The target is a DUF1641 domain-containing protein.

Target sequence: MLKQQSHIVAPIRDELRTRALYTVGELRERGKADKEAIDKLFELIVDMTDEGLDFFFLEPLRRLNASSMMMGMAKMGIGSMLKGSKMVVHKVLKKLDDRSLSAILDFIEEIIHEPETA

Starting minibinder: DVIAPVLGVVSNNFSTLYDLIIAAATGEATPEKLAEAMKRIEENDAKLDKLEPIAKIEDAIEDKEEKNN

Predicted complex (target, then binder):
């Protein structure tokens, strides 16, 4: 369990966290790697990837006071990377069987953490 | 298979974005460096546009194989 190991953290919007947990639950209950499940999982993974790219590339630029031109260029680069990532993710997900789907859902649930309240 | 060339292009864009972060950190975001980075981003996006139809053709072939089984 990742909570017992050193790990990297990144913020996600509350809306994405909520949708991710709902999607994981729905797909786990269905248990089948059919087209509908693959499409829903694809959308979730793409949105999580977009959030991660924004955090790892735009946030450092913001903290370095990058110009709005540099920020715009970075956003274009992220959009291009997301386009490429979608092709890879789509190709990989189409090959999932029911067991592999279950394993990926377990992983997604494990990496999503609730905000600390204490 | 289209995965390898796509990953190469995505990796090049990772490098380009790290170059932008380095330029911001060092204060060396000259017009020349920014133009080069923009050109790389645009070229990489164009490469992905060329690869996307190939990926769609591969998907269509795989879909037919699934229907036959």
């Amino acid at each position: 369990m990742l909570k017992q190991q050193s790990h990297i953290v990144a913020p996600i919007r509350d809306e994405l966290r909520t949708r991710a947990l709902y999607t994981v639950g729905e797909l786990r209950e269905r248990g089948k790697a059919d087209k509908e499940a693959i499409d829903k999982l694809f959308e979730l993974i793409v949105d999580m990837t977009d959030e991660g790219l924004d955090f790892f590339f735009l946030e450092p630029l913001r903290r370095l006071n990058a110009s709005s031109m540099m920020m715009g260029m970075a956003k274009m680069g992220i959009g291009s990377m997301l386009k490429g990532s979608k092709m890879v993710v789509h190709k990989v997900l189409k090959k999932l069987d029911d067991r592999s789907l279950s394993a990926i859902l377990d992983f997604i649930e494990e990496i999503i953490h609730e905000p600390e309240t204490a | 298979d289209v995965i390898a060339p796509v990953l190469g292009v995505v990796s090049n864009n990772f490098s380009t974005l790290y170059d932008l972060i380095i330029a911001a950190a060092t204060g060396e975001a000259t017009p020349e460096k920014l133009a080069e980075a923009m050109k790389r981003i645009e070229e990489n996006d164009a490469k992905l546009d060329k690869l996307e139809p190939i990926a769609k053709i591969e998907d269509a072939i795989e879909d037919k194989e699934e229907k036959n089984n």

Every structure and binding outcome here comes from prediction, and none has been measured.

Do Ala23→Glu and Leu48→Pro in the binder weaken binding?

Yes, they are predicted to. Glu23 gives up alanine's faint touch on target Met70, while Pro48 keeps target Lys83 and Gly84 but loses Met87. Proline may distort the binder's second helix, though the two effects cannot be separated. The starting design remains the incumbent, the best so far.

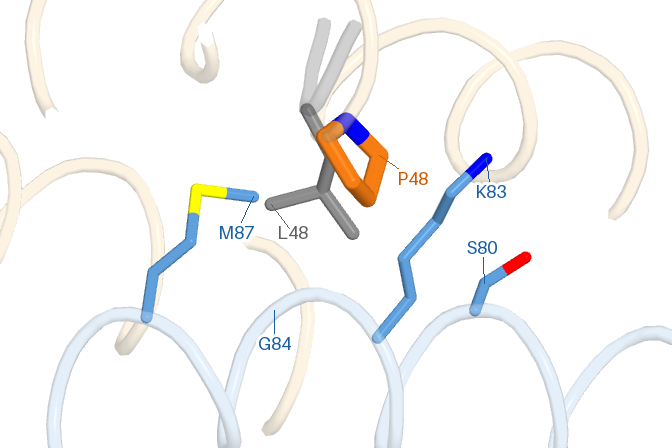
Leu48→Pro is shown with the old side chain gray, the new one orange, and target Ser80, Lys83, Gly84 and Met87 blue. These views use one predicted model apiece and draw its polar contacts as dashes; the description keeps to bonds found in a majority of the models.

Does the Met38→Leu variant bind more tightly than the incumbent?

No, predicted binding is essentially unchanged. Leucine lies against target Met73 and Met76 as methionine does, suggesting that either hydrophobic side chain can cover this patch. The change is not kept.

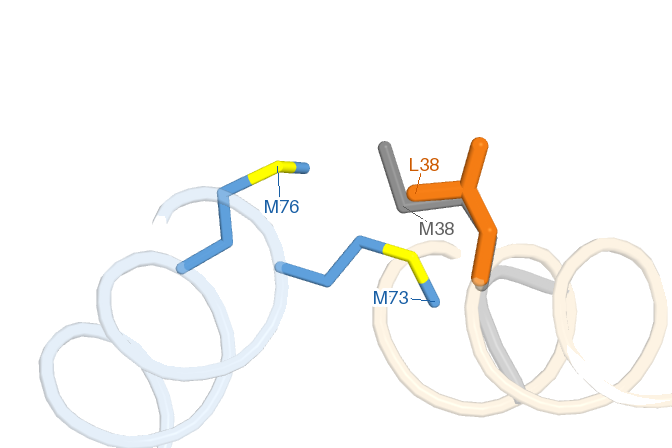
Met38→Leu is shown with target Met73 and Met76.

Does Asn13→Leu strengthen the binder's hold?

Yes, modelled binding is stronger. In the first helix, Asn13 hydrogen-bonds to target Ser80 and touches Met81; leucine gives up the bond and rests against both. A nonpolar side chain probably suits the neighbouring methionine well enough to outweigh that loss. This variant becomes the incumbent.

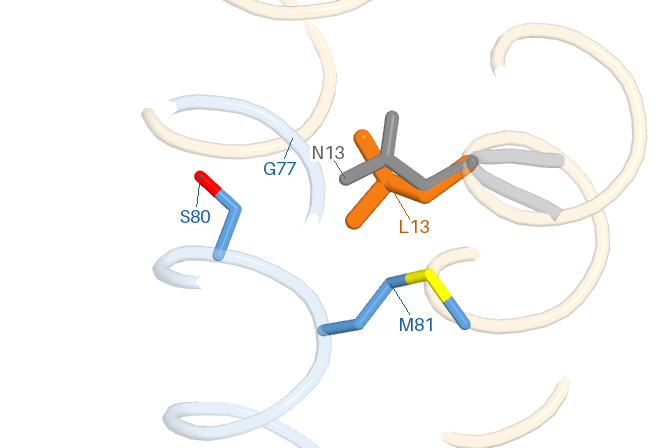
Asn13→Leu is shown with target Gly77, Ser80 and Met81.

What do Leu17→Met and Tyr18→Arg do to complex formation?

They are predicted to favour it. Met17 retains target Phe57, Ala74, Gly77 and Ile78 but loses Met81, while binder residue 18 only grazes target Phe57 before and after. Flexible methionine may fit more comfortably, but the contacts do not explain the gain or show which change supplies it. Both are carried forward.

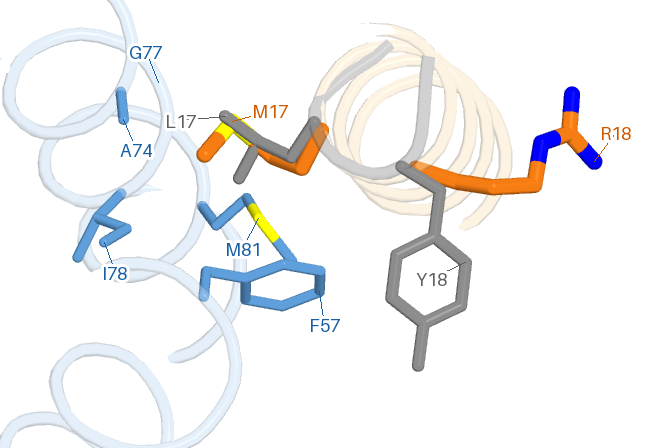
Leu17→Met and Tyr18→Arg are shown with target Phe57, Ala74, Gly77, Ile78 and Met81.

Does Glu62→Tyr weaken binding?

No, computed binding looks unaffected. Glutamate's salt bridge to target Lys91 gives way to packing against Lys94 and Lys95 and a hydrogen bond to the Lys94 backbone. Binder Asp59 also loses its bridge to target Lys94. Gains and losses may cancel, and Glu62 stays.

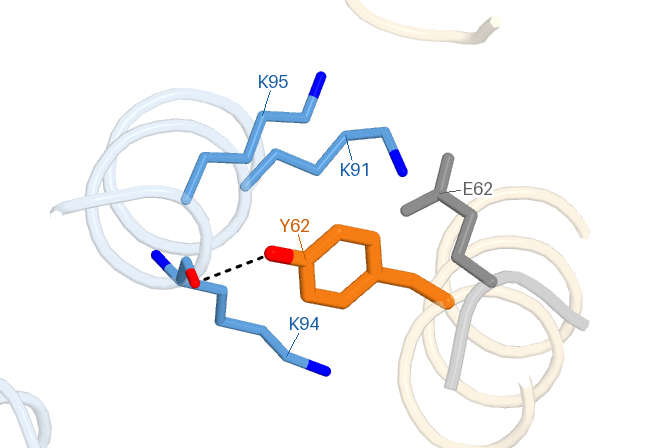
Glu62→Tyr is shown with target Lys91, Lys94 and Lys95.

Does the variant with Ala25→Met and Leu48→His bind more tightly than the incumbent?

No; predicted binding is far weaker. Met25 meets target Leu64, as alanine does. His48 hydrogen-bonds to target Ser80 and reaches Met87, but those additions may not repay the cost of burying a polar ring where leucine sat. Crowding at binder position 25 could also contribute, and neither change is kept.

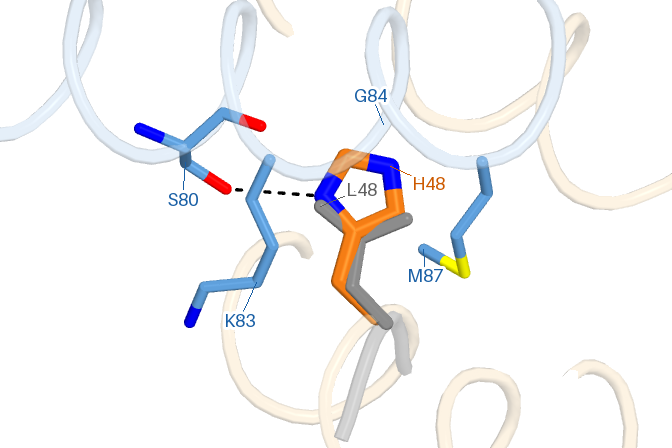
Leu48→His is shown with target Ser80, Lys83, Gly84 and Met87.

Do Ile21→Tyr and Glu62→Asp strengthen the binder's hold?

No, modelled binding gets weaker. Tyr21 keeps target Phe57, Pro60 and Leu61 and adds hydrogen bonds to the backbone of Phe56 and Phe57. Asp62 bridges to target Lys95 as well as Lys91. Since binder position 62 tolerates even tyrosine, a poorly fitting ring at 21 is the likelier cause. The incumbent stands.

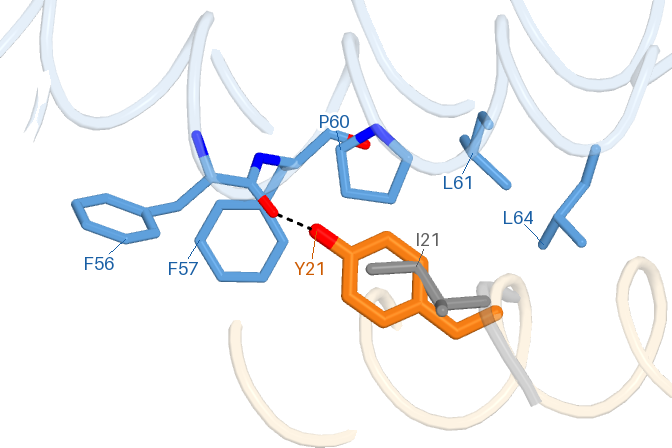
Ile21→Tyr is shown with target Phe56, Phe57, Pro60, Leu61 and Leu64.

How do Ala25→Leu and Ala29→Leu affect complex formation?

They are predicted to disfavour it. Leu25 still meets target Leu64, and Leu29, in the binder's loop, still meets target Met70. However, binder Leu20, Ile21 and Ala24 lose target Met73, Pro60 and Leu64, respectively, as though the added bulk props the surfaces apart. Both alanines stay.

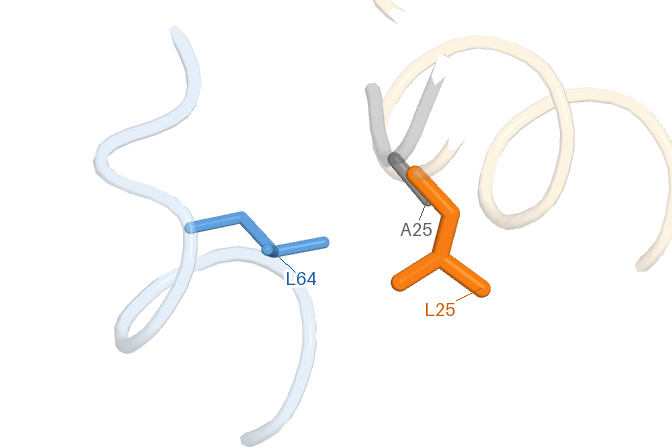
Ala25→Leu is shown with target Leu64.

Does Glu62→Arg weaken binding?

No, binding looks unaffected in the prediction. Arginine leans on target Lys95 instead of pairing with Lys91, and binder Asp59 loses its bridge to target Lys94. Tolerance of a charge reversal suggests that these salt bridges add little, as is common near solvent. The change is not adopted.

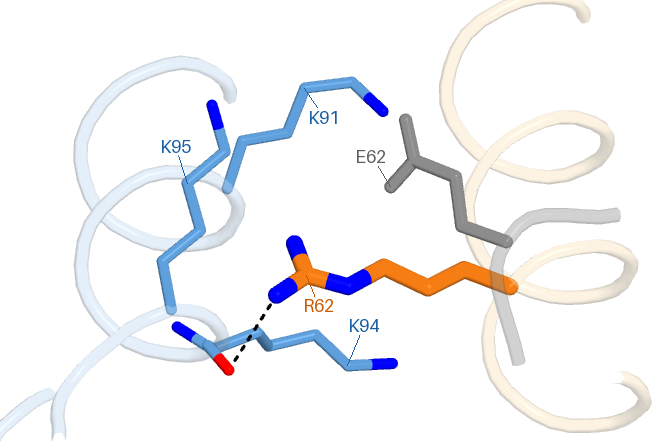
Glu62→Arg is shown with target Lys91, Lys94 and Lys95.

Does the variant with Asp1→Ser and Val10→Leu bind more tightly than the incumbent?

Yes, it is predicted to bind more tightly. In the incumbent, Val10 touches only target Gly84, whereas the longer leucine also reaches Met81. Binder residue 1 just brushes target Lys91 either way, so the added hydrophobic packing is a plausible cause, though it is not tested alone. Both changes join the incumbent.

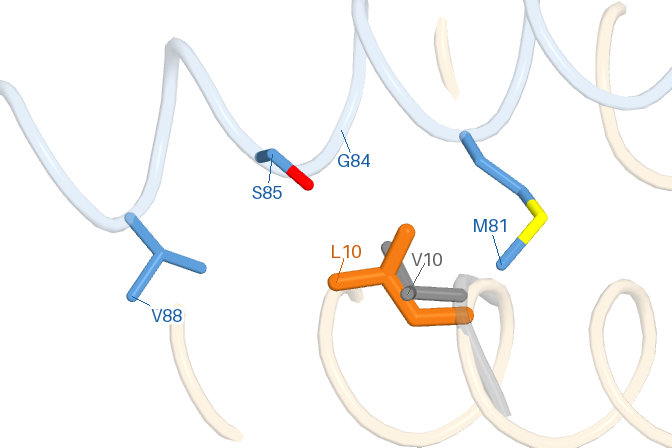
Val10→Leu is shown with target Met81, Gly84, Ser85 and Val88.

Do Leu20→Lys and Leu48→Lys strengthen the binder's hold?

No, predicted binding gets far weaker. The variant cannot be placed reliably on the target, so its contacts are unknown. Leu20 ordinarily covers target Met73, and Leu48 covers target Ser80, Lys83 and Gly84. Putting charge into the packing faces of both helices probably disrupts the fit, and the leucines stay.

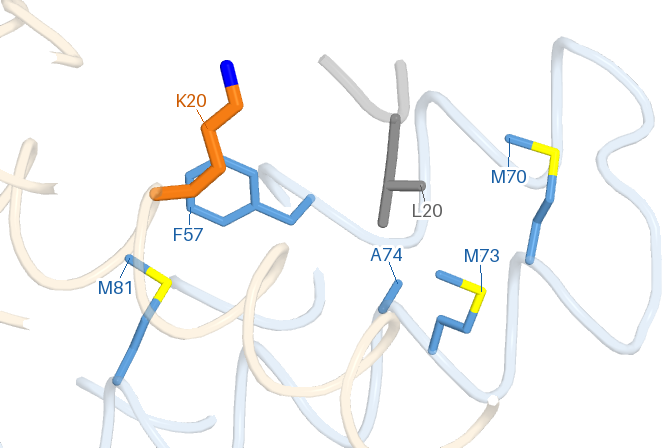
Leu20→Lys, with the variant laid onto the earlier design's pose, is shown with target Met70, Met73 and Ala74.

What happens to complex formation with Val2→Asp and Met38→Ala?

It is predicted to be disfavoured. Asp2 loses valine's marginal contact with target Lys91, and binder Glu58 loses its bridge to that lysine. Ala38 hardly reaches target Met73 and misses Met76, which may leave that hydrophobic patch underfilled. Neither change is kept.

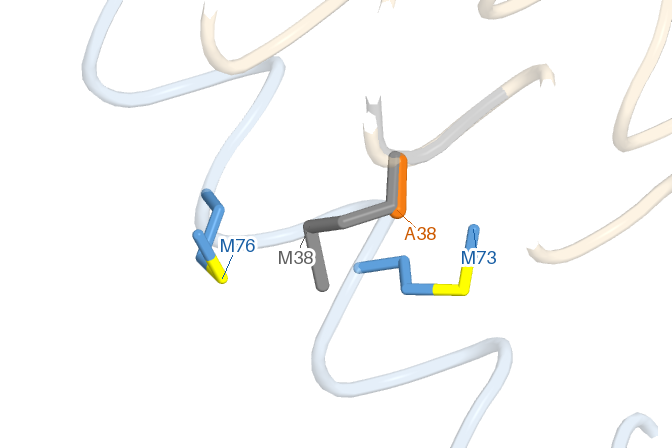
Met38→Ala is shown with target Met73 and Met76.

Do Leu13→Tyr and Glu58→Asp weaken binding?

Yes, in the prediction they do. Tyr13 retains target Ser80 and Met81, but binder Ile41 loses target Gly77, and binder Asp45 loses its bridge to target Lys83. The shorter Asp58 no longer bridges to target Lys91. Crowding by the ring, lost reach or both could be responsible, and the incumbent stands.

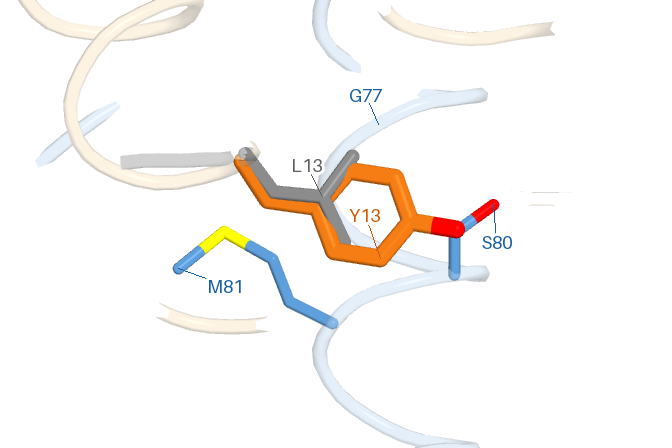
Leu13→Tyr is shown with target Gly77, Ser80 and Met81.

Does the variant with Val6→Thr and Met38→Leu bind more tightly than the incumbent?

No, computed binding is essentially unchanged. Thr6 keeps target Gly84 and Val88, perhaps because it shares valine's branched shape, though it loses Met87. Leu38 again covers target Met73 and Met76. Neither change is carried forward.

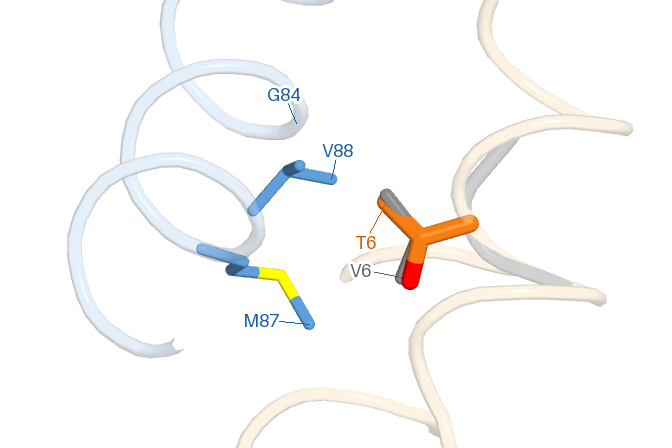
Val6→Thr is shown with target Gly84, Met87 and Val88.

Do Phe14→Met and Leu20→Lys strengthen the binder's hold?

No, modelled binding gets weaker. Phe14 spans target Phe57 and Met81, but methionine reaches only Phe57. Lys20 still lies against target Met73, bringing a charge to a nonpolar surface, and binder Ala29 loses target Met70. Either change could account for the decline, and both are dropped.

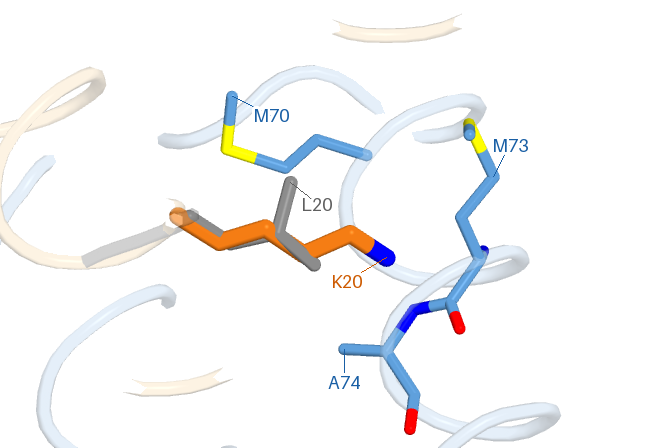
Leu20→Lys is shown with target Met70, Met73 and Ala74.

How does complex formation respond to Leu10→Phe and Leu13→Phe?

It is predicted to be strongly disfavoured. Phe10 adds target Ser85 and Val88, while Phe13 leaves target Ser80 for Phe57, Gly77 and Ile78. Meanwhile binder Met17 loses target Gly77, and binder Ile21 loses target Phe57. The rings seem to gain contacts at their neighbours' expense, and the leucines remain.

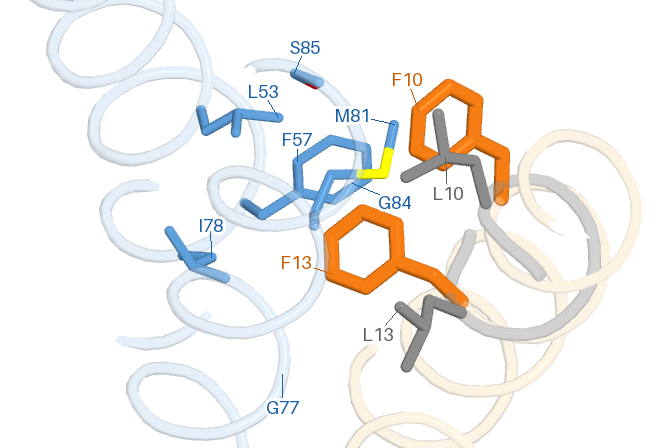
Leu10→Phe and Leu13→Phe are shown with target Phe57, Gly77, Ile78, Met81, Gly84 and Ser85.

Do Met17→Lys and Ala55→Ile weaken binding?

Yes, the predicted loss is large. Lys17 keeps methionine's partners, adds target Met81 and hydrogen-bonds to the backbone of target Ala74. Ile55 firms up alanine's faint contact with target Met87. Burying the lysine's charge beside target Phe57 and Ile78 is the likelier problem, though its effect is not isolated. The incumbent stands.

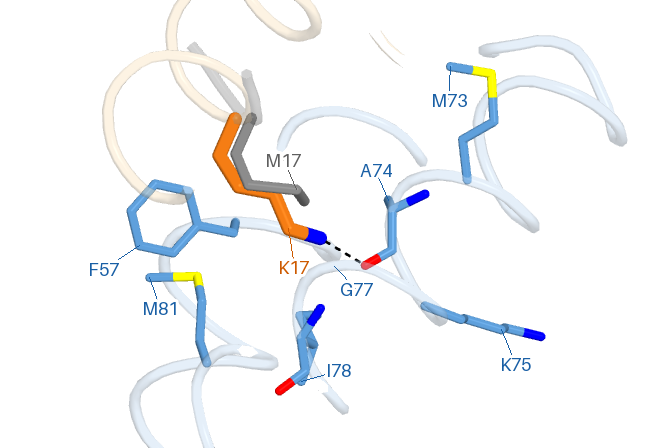
Met17→Lys is shown with target Phe57, Ala74, Gly77, Ile78 and Met81.

Does the variant with Ser15→Lys and Met38→Leu bind more tightly than the incumbent?

No, predicted binding stays about the same. Neither serine nor lysine at binder position 15 makes a lasting target contact, which may be why charge is tolerated there. Leu38 preserves the packing against target Met73 and Met76. Neither change is kept.

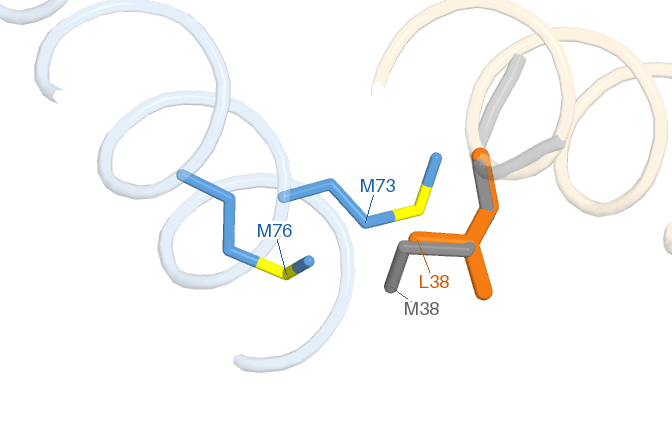
Met38→Leu is shown beside target Met73 and Met76.

Which design ranks best overall?

It carries Asp1→Ser, Val10→Leu, Asn13→Leu, Leu17→Met and Tyr18→Arg. Its interface is modelled with confidence, and it is predicted to bind far better than the start.

Its sequence is: SVIAPVLGVLSNLFSTMRDLIIAAATGEATPEKLAEAMKRIEENDAKLDKLEPIAKIEDAIEDKEEKNN

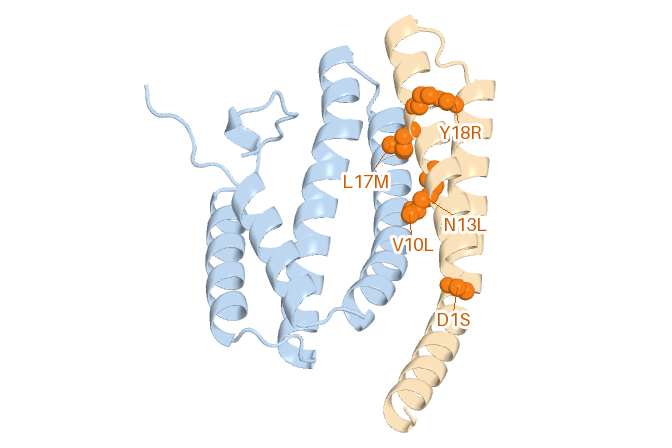
The whole final complex is shown with the target pale blue, the binder pale orange and the side chains that differ from the start as orange spheres.

What does this target want from a binder?

The predictions favour a hydrophobic face of well-matched size. On the binder's first helix, that means leucines at 10 and 13 against target Met81, Phe14 spanning target Phe57 and Met81, Met17 over target Ala74, Gly77 and Ile78, Leu20 on target Met73, and Ile21 beside target Phe57, Pro60 and Leu61. Alanine appears to suit binder positions 25 and 29, around the turn. On the second helix, methionine or leucine at 38 covers target Met73 and Met76, and Leu48 sits over target Gly84. Acidic binder residues pair with target Lys83, Lys91 and Lys94, although binder position 62 need not be acidic.

The predictions argue against lysine at binder positions 17, 20 and 48, proline or histidine at 48, aromatic rings at 10, 13 and 21, extra bulk at 25 and 29, and alanine at 38. Each warning comes from paired changes, so individual blame is an inference. Overall, they favour nonpolar side chains that fit without displacing their neighbours over those that merely add contacts or hydrogen bonds.